Researcher: Which surface of the target does this binder cover?

Modeller: A mostly helical stretch of the chaperone modulatory protein CbpM from Acetobacteraceae, where hydrophobic side chains run between an acidic patch and a group of arginines. The binder is a 67-residue, two-helix minibinder. All structures and outcomes here are computed, not measured.

Researcher: The target sequence is: MITLETLCVRIGNVPVADVQEWIDSDWLRPEGARGHYLFREIDEARAHLIRELREDMGINDEGMPVILSLLDQLYAARRQMRRLREAISVPRENELRSRVRALLASMHD

The starting binder, our initial working design, is: MKTKKERRRELLAKLAKEIRLYRKEKKEGKALLAEATGSEEAAKEYFKDEDEIEKRLIKALKEIIKN

The predicted pose of the binder on its target:
Amino acid sequence: MITLETLCVRIGNVPVADVQEWIDSDWLRPEGARGHYLFREIDEARAHLIRELREDMGINDEGMPVILSLLDQLYAARRQMRRLREAISVPRENELRSRVRALLASMHD
Amino acid sequence: MKTKKERRRELLAKLAKEIRLYRKEKKEGKALLAEATGSEEAAKEYFKDEDEIEKRLIKALKEIIKN
């Protein structure tokens, strides 16, 4: 895990105040609290994406949460599809149908 | 070295790749679920929300490209 200052350097010397604003806007969700944030690799990747969307695509503050939410929903759905595929890998056909039904019931909740 | 136009194109290509992978995984998931349940209609209904996520993301990206 890395600190806020290290993150800012790694994502292209973005000002600390800008990344703090992203955290305040719930675009980025590190562990810890103000002054003591810790960033995982997934948080760093998300920060890179936020910078690219803002600087290279011109996404404004109104559009940023919409794009990030859609990407979050896409990745959540991909995890759901991987769980479905894993359930189907069971070798017995009757057991397969039962496991798929159970997985589907849990994913709709 | 890289222009803003080139960086924008590269980012769009990354996002398009993510959508293409999502479509592929949806297609595979629909086929597996249809086989497991015996119903293509049930499989399509199950993935209805995922189809909507894809449509909304594509629409958002197209609006960005237009500007």

Binder Lys26 rests against target Met81. What does K26W do?

Modeller: Predicted binding is reduced, and no reliable bound arrangement emerges. The bulky indole may not fit where flexible lysine does.

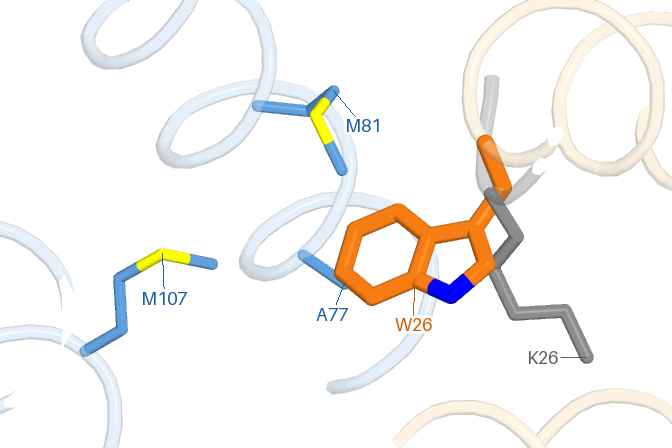
K26W near target Ala77, Met81 and Met107, with the old side chain gray, the new one orange and target residues blue. Only one of the repeated predictions is pictured each time, with dashes for its possible hydrogen bonds; the text goes by what most predictions agree on, which may be fewer bonds.

Researcher: Binder Leu12 touches target Met57. How about L12I?

Modeller: It is predicted to be harmless. Isoleucine, similarly hydrophobic, still meets Met57. With nothing gained, the working design keeps leucine.

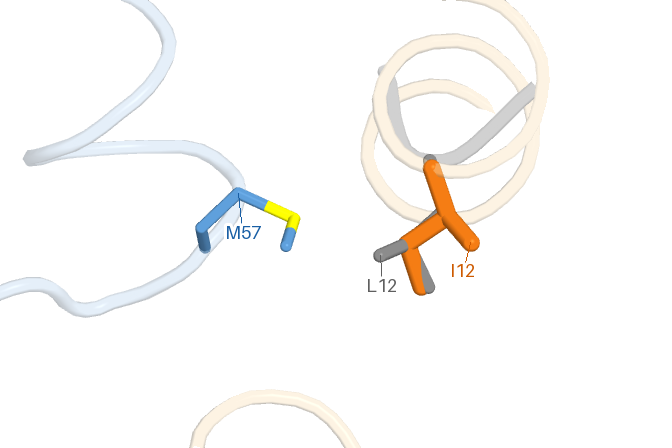
L12I beside target Met57.

Researcher: And L11K, where the leucine lies against target Glu52, Leu53 and Met57?

Modeller: That is expected to hurt, and the binder cannot be placed with confidence. Despite the acids nearby, a charged group probably sits poorly against Leu53 and Met57.

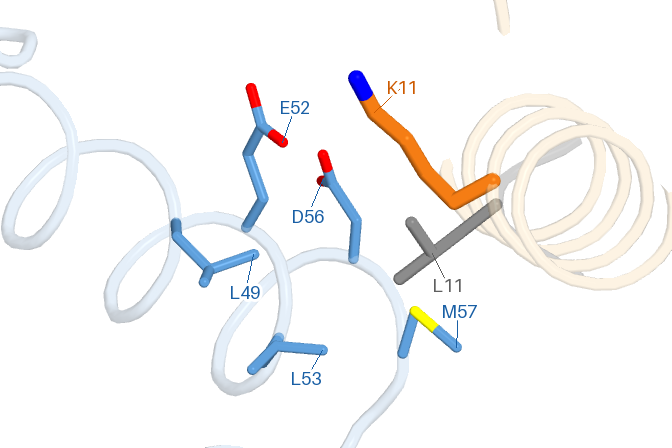
L11K among target Leu49, Glu52, Leu53, Asp56 and Met57.

Researcher: Binder Leu32 contacts target Ile88, binder Arg56 contacts target Leu70, and binder Leu61 grazes target Met57. What about L32W/R56L/L61F?

Modeller: This variant is expected to be a weaker binder. Its placement is uncertain. The larger rings might crowd the interface, but no single edit can be blamed.

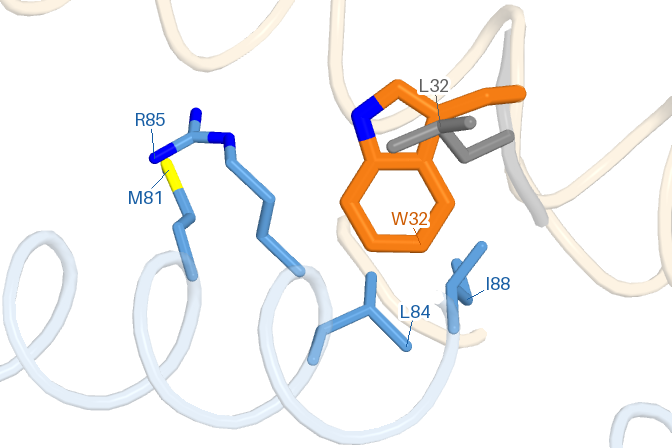
L32W laid onto the earlier design's pose, near target Met81, Leu84, Arg85 and Ile88.

Researcher: K4R/L11H/L21D replaces binder Leu11 again, plus a lysine skimming target Glu55 and Asp56 and a leucine skimming target Arg78. What happens?

Modeller: Predicted binding is essentially unchanged, so the working design stays. Binder Arg4 hydrogen-bonds to the Glu55 backbone, while binder Asp21 hardly reaches Arg78. Binder His11 lies against target Glu52, Asp56 and Met57 and hydrogen-bonds to Asp56. Histidine can remain neutral, which may distinguish it from lysine here. Losses elsewhere, including the salt bridge from binder Lys14 to target Glu52, may offset the new bonds.

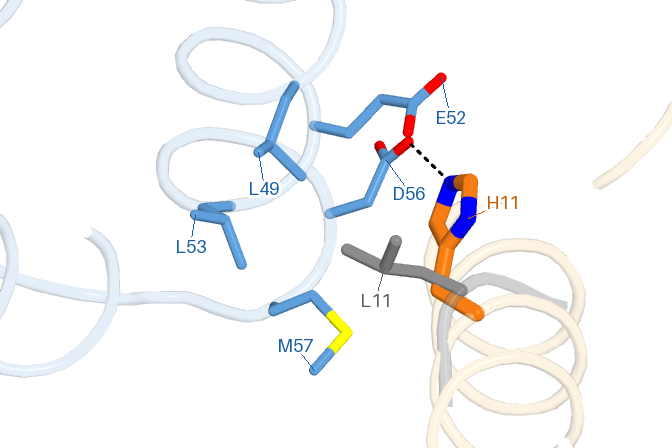
L11H among target Leu49, Glu52, Leu53, Asp56 and Met57.

Researcher: Binder Tyr22, in the first helix, nestles among target Leu74, Ala77, Arg78 and Met81. What comes of Y22F?

Modeller: Predicted binding is greatly improved, and this becomes the working design. Phenylalanine keeps the same neighbours, while binder Glu25 gains contact with target Met81 and binder Glu50 with target Ala77. The largely nonpolar site probably suits the ring but penalizes burying tyrosine's hydroxyl.

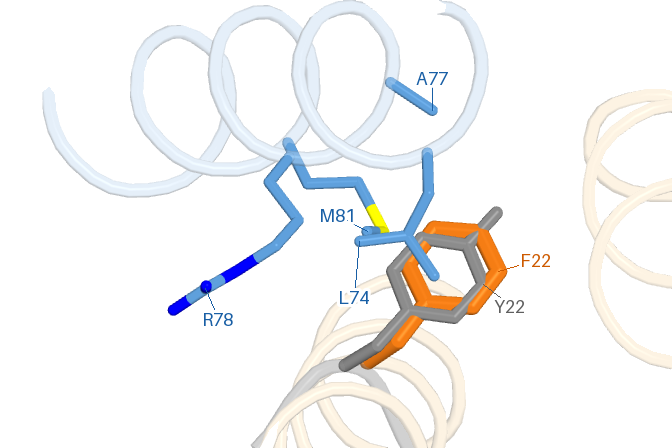
Y22F among target Leu74, Ala77, Arg78 and Met81.

Researcher: What about F22E, among those same neighbours?

Modeller: It is predicted to be severely damaging, leaving no dependable model of the complex. Glutamate removes the ring and would likely bury a charge, so binder Phe22 stays.

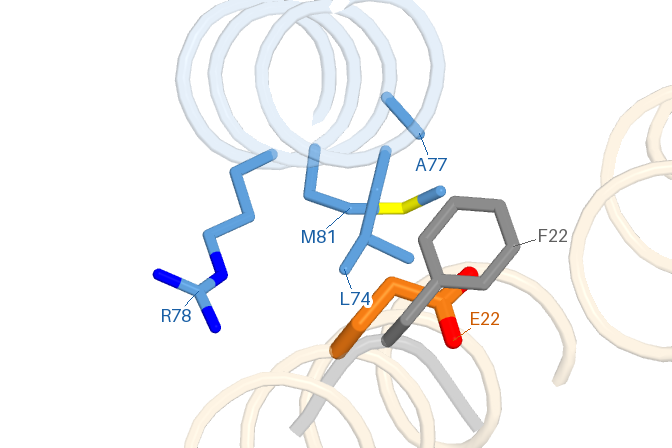
F22E among target Leu74, Ala77, Arg78 and Met81.

Researcher: Binder Leu15 touches target Leu71, and binder Gly29 brushes target Leu84. Binder Glu18 hydrogen-bonds to target Tyr75 and pairs with target Arg78. How does L15M/E18Y/G29N fare?

Modeller: It is expected to be a much weaker binder. The methionine reaches target Ile67 and Leu71 and the asparagine meets target Met81, but the tyrosine loses glutamate's hydrogen bond and salt bridge. That loss is a plausible cause, although the edits are not separated.

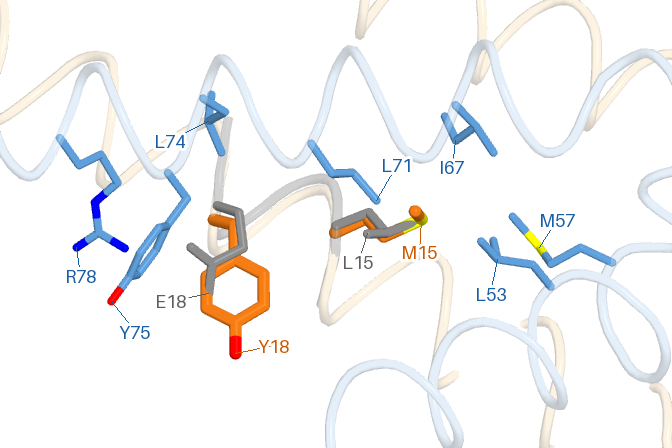
L15M/E18Y near target Ile67, Leu71, Leu74, Tyr75 and Arg78.

Researcher: Binder Leu21 only grazes target Arg78, binder Ala42 has no lasting target contact, and binder Ile64 touches target Met57 and Ile59. What about L21E/A42I/I64L?

Modeller: The combination is predicted to be advantageous and joins the working design. Binder Glu21 forms a salt bridge with Arg78, and binder Leu64 settles against target Ile59, Gly63 and Ile67. Binder Arg8 and Ile65 pick up target Met57, while binder Ile42 still has no steady partner. Charge pairing and a better hydrophobic fit could both contribute, in unknown shares.

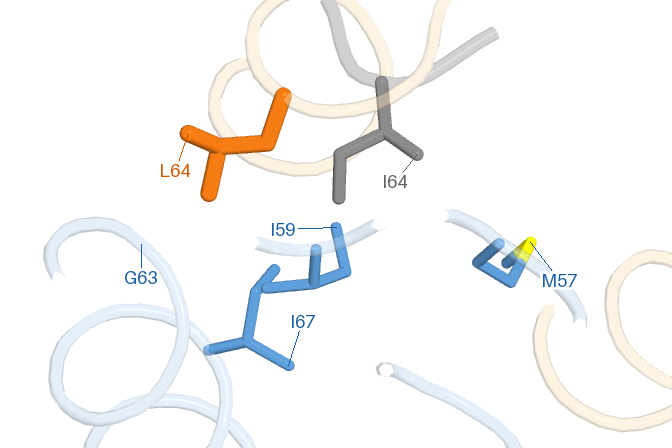
I64L near target Met57, Ile59, Gly63 and Ile67.

Researcher: And K48R, at a second-helix position with no persistent target contact?

Modeller: Predicted binding is unchanged. Arginine keeps the charge and finds no regular partner either, so the edit is not carried forward.

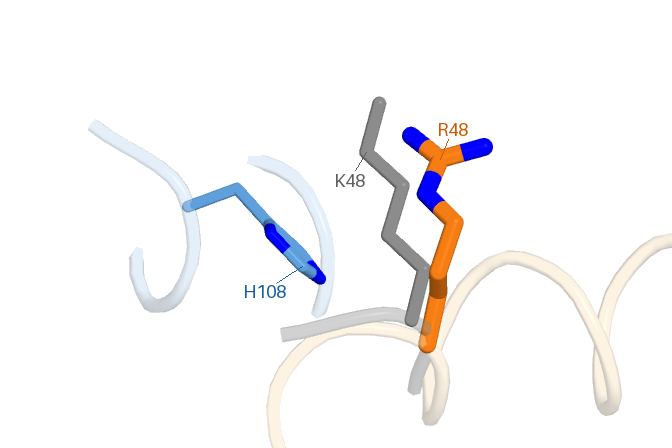
K48R with target His108.

Researcher: Binder Lys4 sits at the edge of the interface, by target Asp56. What does K4Q do?

Modeller: It is predicted to be tolerated, but is not kept. Glutamine hydrogen-bonds to the backbone of target Glu55, perhaps gaining little because water can do the same.

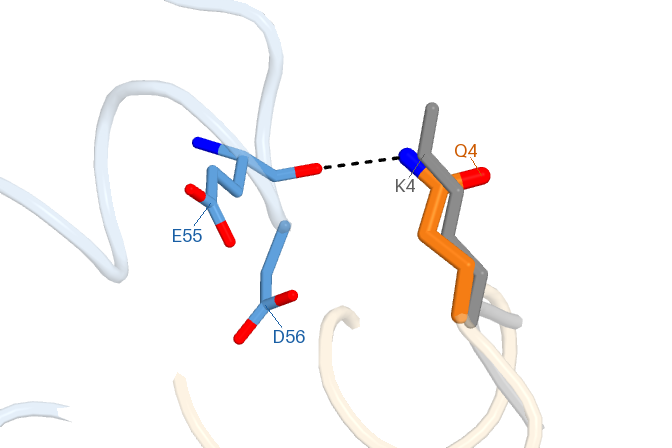
K4Q beside target Glu55 and Asp56.

Researcher: Binder Glu50, in the second helix, leans on target Ala77. How about E50I?

Modeller: That edit is expected to help and enters the working design. Isoleucine covers target Met81 as well as Ala77, and binder Tyr46 trades contact with target His108 for packing and a hydrogen bond with target Gln80. A hydrophobic side chain probably suits this nonpolar patch better than a carboxylate.

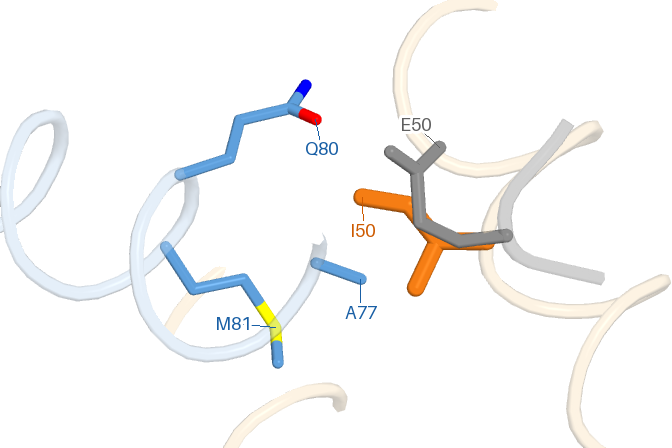
E50I near target Ala77, Gln80 and Met81.

Researcher: R7H/L12A/F47I replaces an arginine salt-bridged to target Asp56, a leucine on target Met57, and a phenylalanine on target Met81 and Leu84. What follows?

Modeller: Predicted binding is sharply reduced. Histidine touches Asp56 without the salt bridge, alanine scarcely reaches Met57, and isoleucine makes no sustained target contact. Each smaller side chain gives something up, so any of them could contribute.

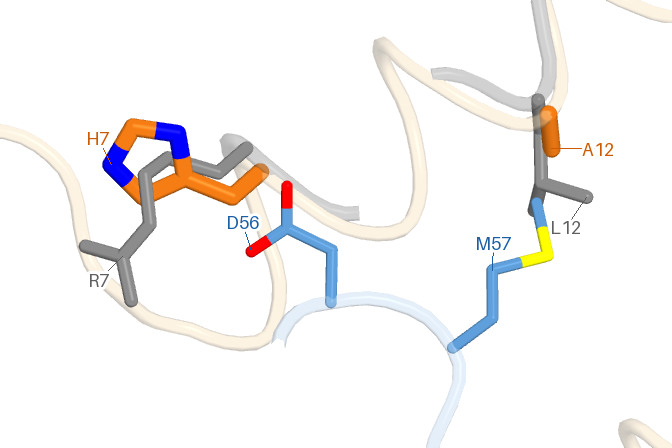
R7H/L12A beside target Asp56 and Met57.

Researcher: Binder Glu21 and Glu25 pair with target Arg78, with Glu25 also touching target Met81. Binder Phe47 lies on target Met81 and Leu84. What about E21F/E25Q/F47M?

Modeller: It is predicted to be very harmful, with no trustworthy bound structure. Removing acids around Arg78 may be responsible, as may losing the ring at binder position 47.

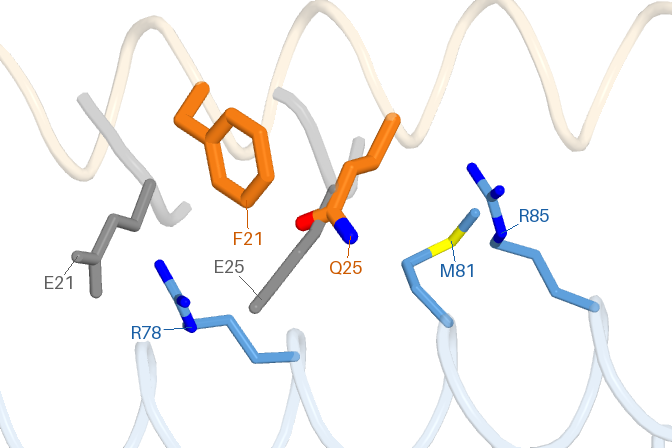
E21F/E25Q near target Arg78, Met81 and Arg85.

Researcher: Binder Ile65, in the terminal loop, contacts target Met57. And I65V?

Modeller: Valine is predicted to be harmless. It still reaches Met57, suggesting the extra carbon matters little. The working design retains isoleucine.

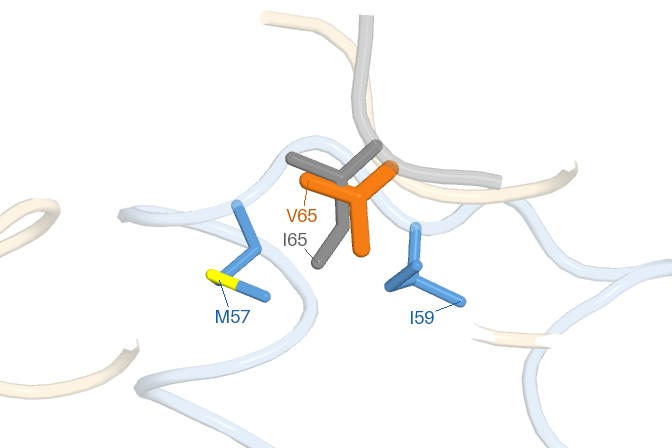
I65V near target Met57 and Ile59.

Researcher: What does K4R do alone, given that the lysine rests on target Asp56?

Modeller: It leaves predicted binding unchanged, so lysine stays. Like glutamine, arginine hydrogen-bonds to the backbone of target Glu55, apparently to little benefit.

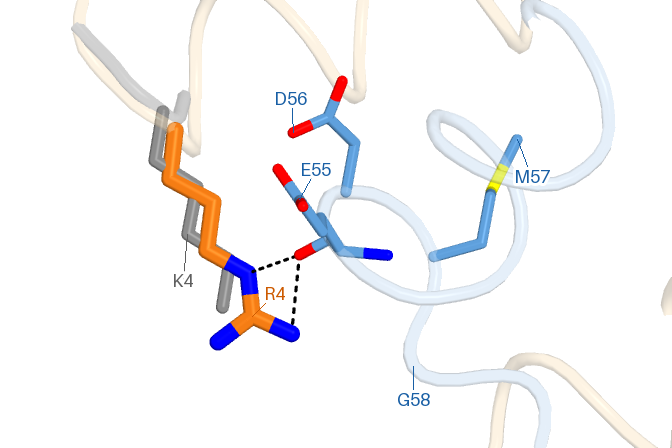
K4R near target Glu55, Asp56, Met57 and Gly58.

Researcher: Which design comes out best overall?

Modeller: The one carrying L21E/Y22F/A42I/E50I/I64L. Its interface is confidently modelled, and it is expected to be a much stronger binder than the start.

Its sequence is: MKTKKERRRELLAKLAKEIREFRKEKKEGKALLAEATGSEEIAKEYFKDIDEIEKRLIKALKELIKN

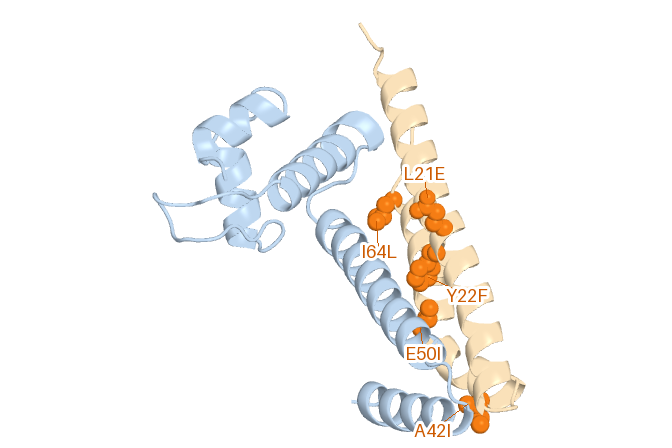
The whole final complex, with the target pale blue, the binder pale orange and side chains that differ from the start as orange spheres.

Researcher: So what does this target want from a binder?

Modeller: The predictions favor nonpolar side chains against target Leu74, Ala77 and Met81. Binder Phe22 and Ile50 have the clearest support, each from a single edit. Evidence from combined edits also favors keeping binder Phe47, along with glutamates at binder positions 18, 21 and 25 around target Arg78.

Toward the other end, the favored design covers target Met57 and Ile67 with aliphatic side chains, including binder Leu11, Leu12 and Leu64, while binder Arg7 and Lys14 pair with target Asp56 and Glu52. Binder positions 4, 12, 48 and 65 accept conservative edits without predicted gain. The predictions argue against a hydroxyl or an acid at binder position 22, lysine at 11 and tryptophan at 26, and against combinations that strip away the salt bridges flanking the hydrophobic contacts.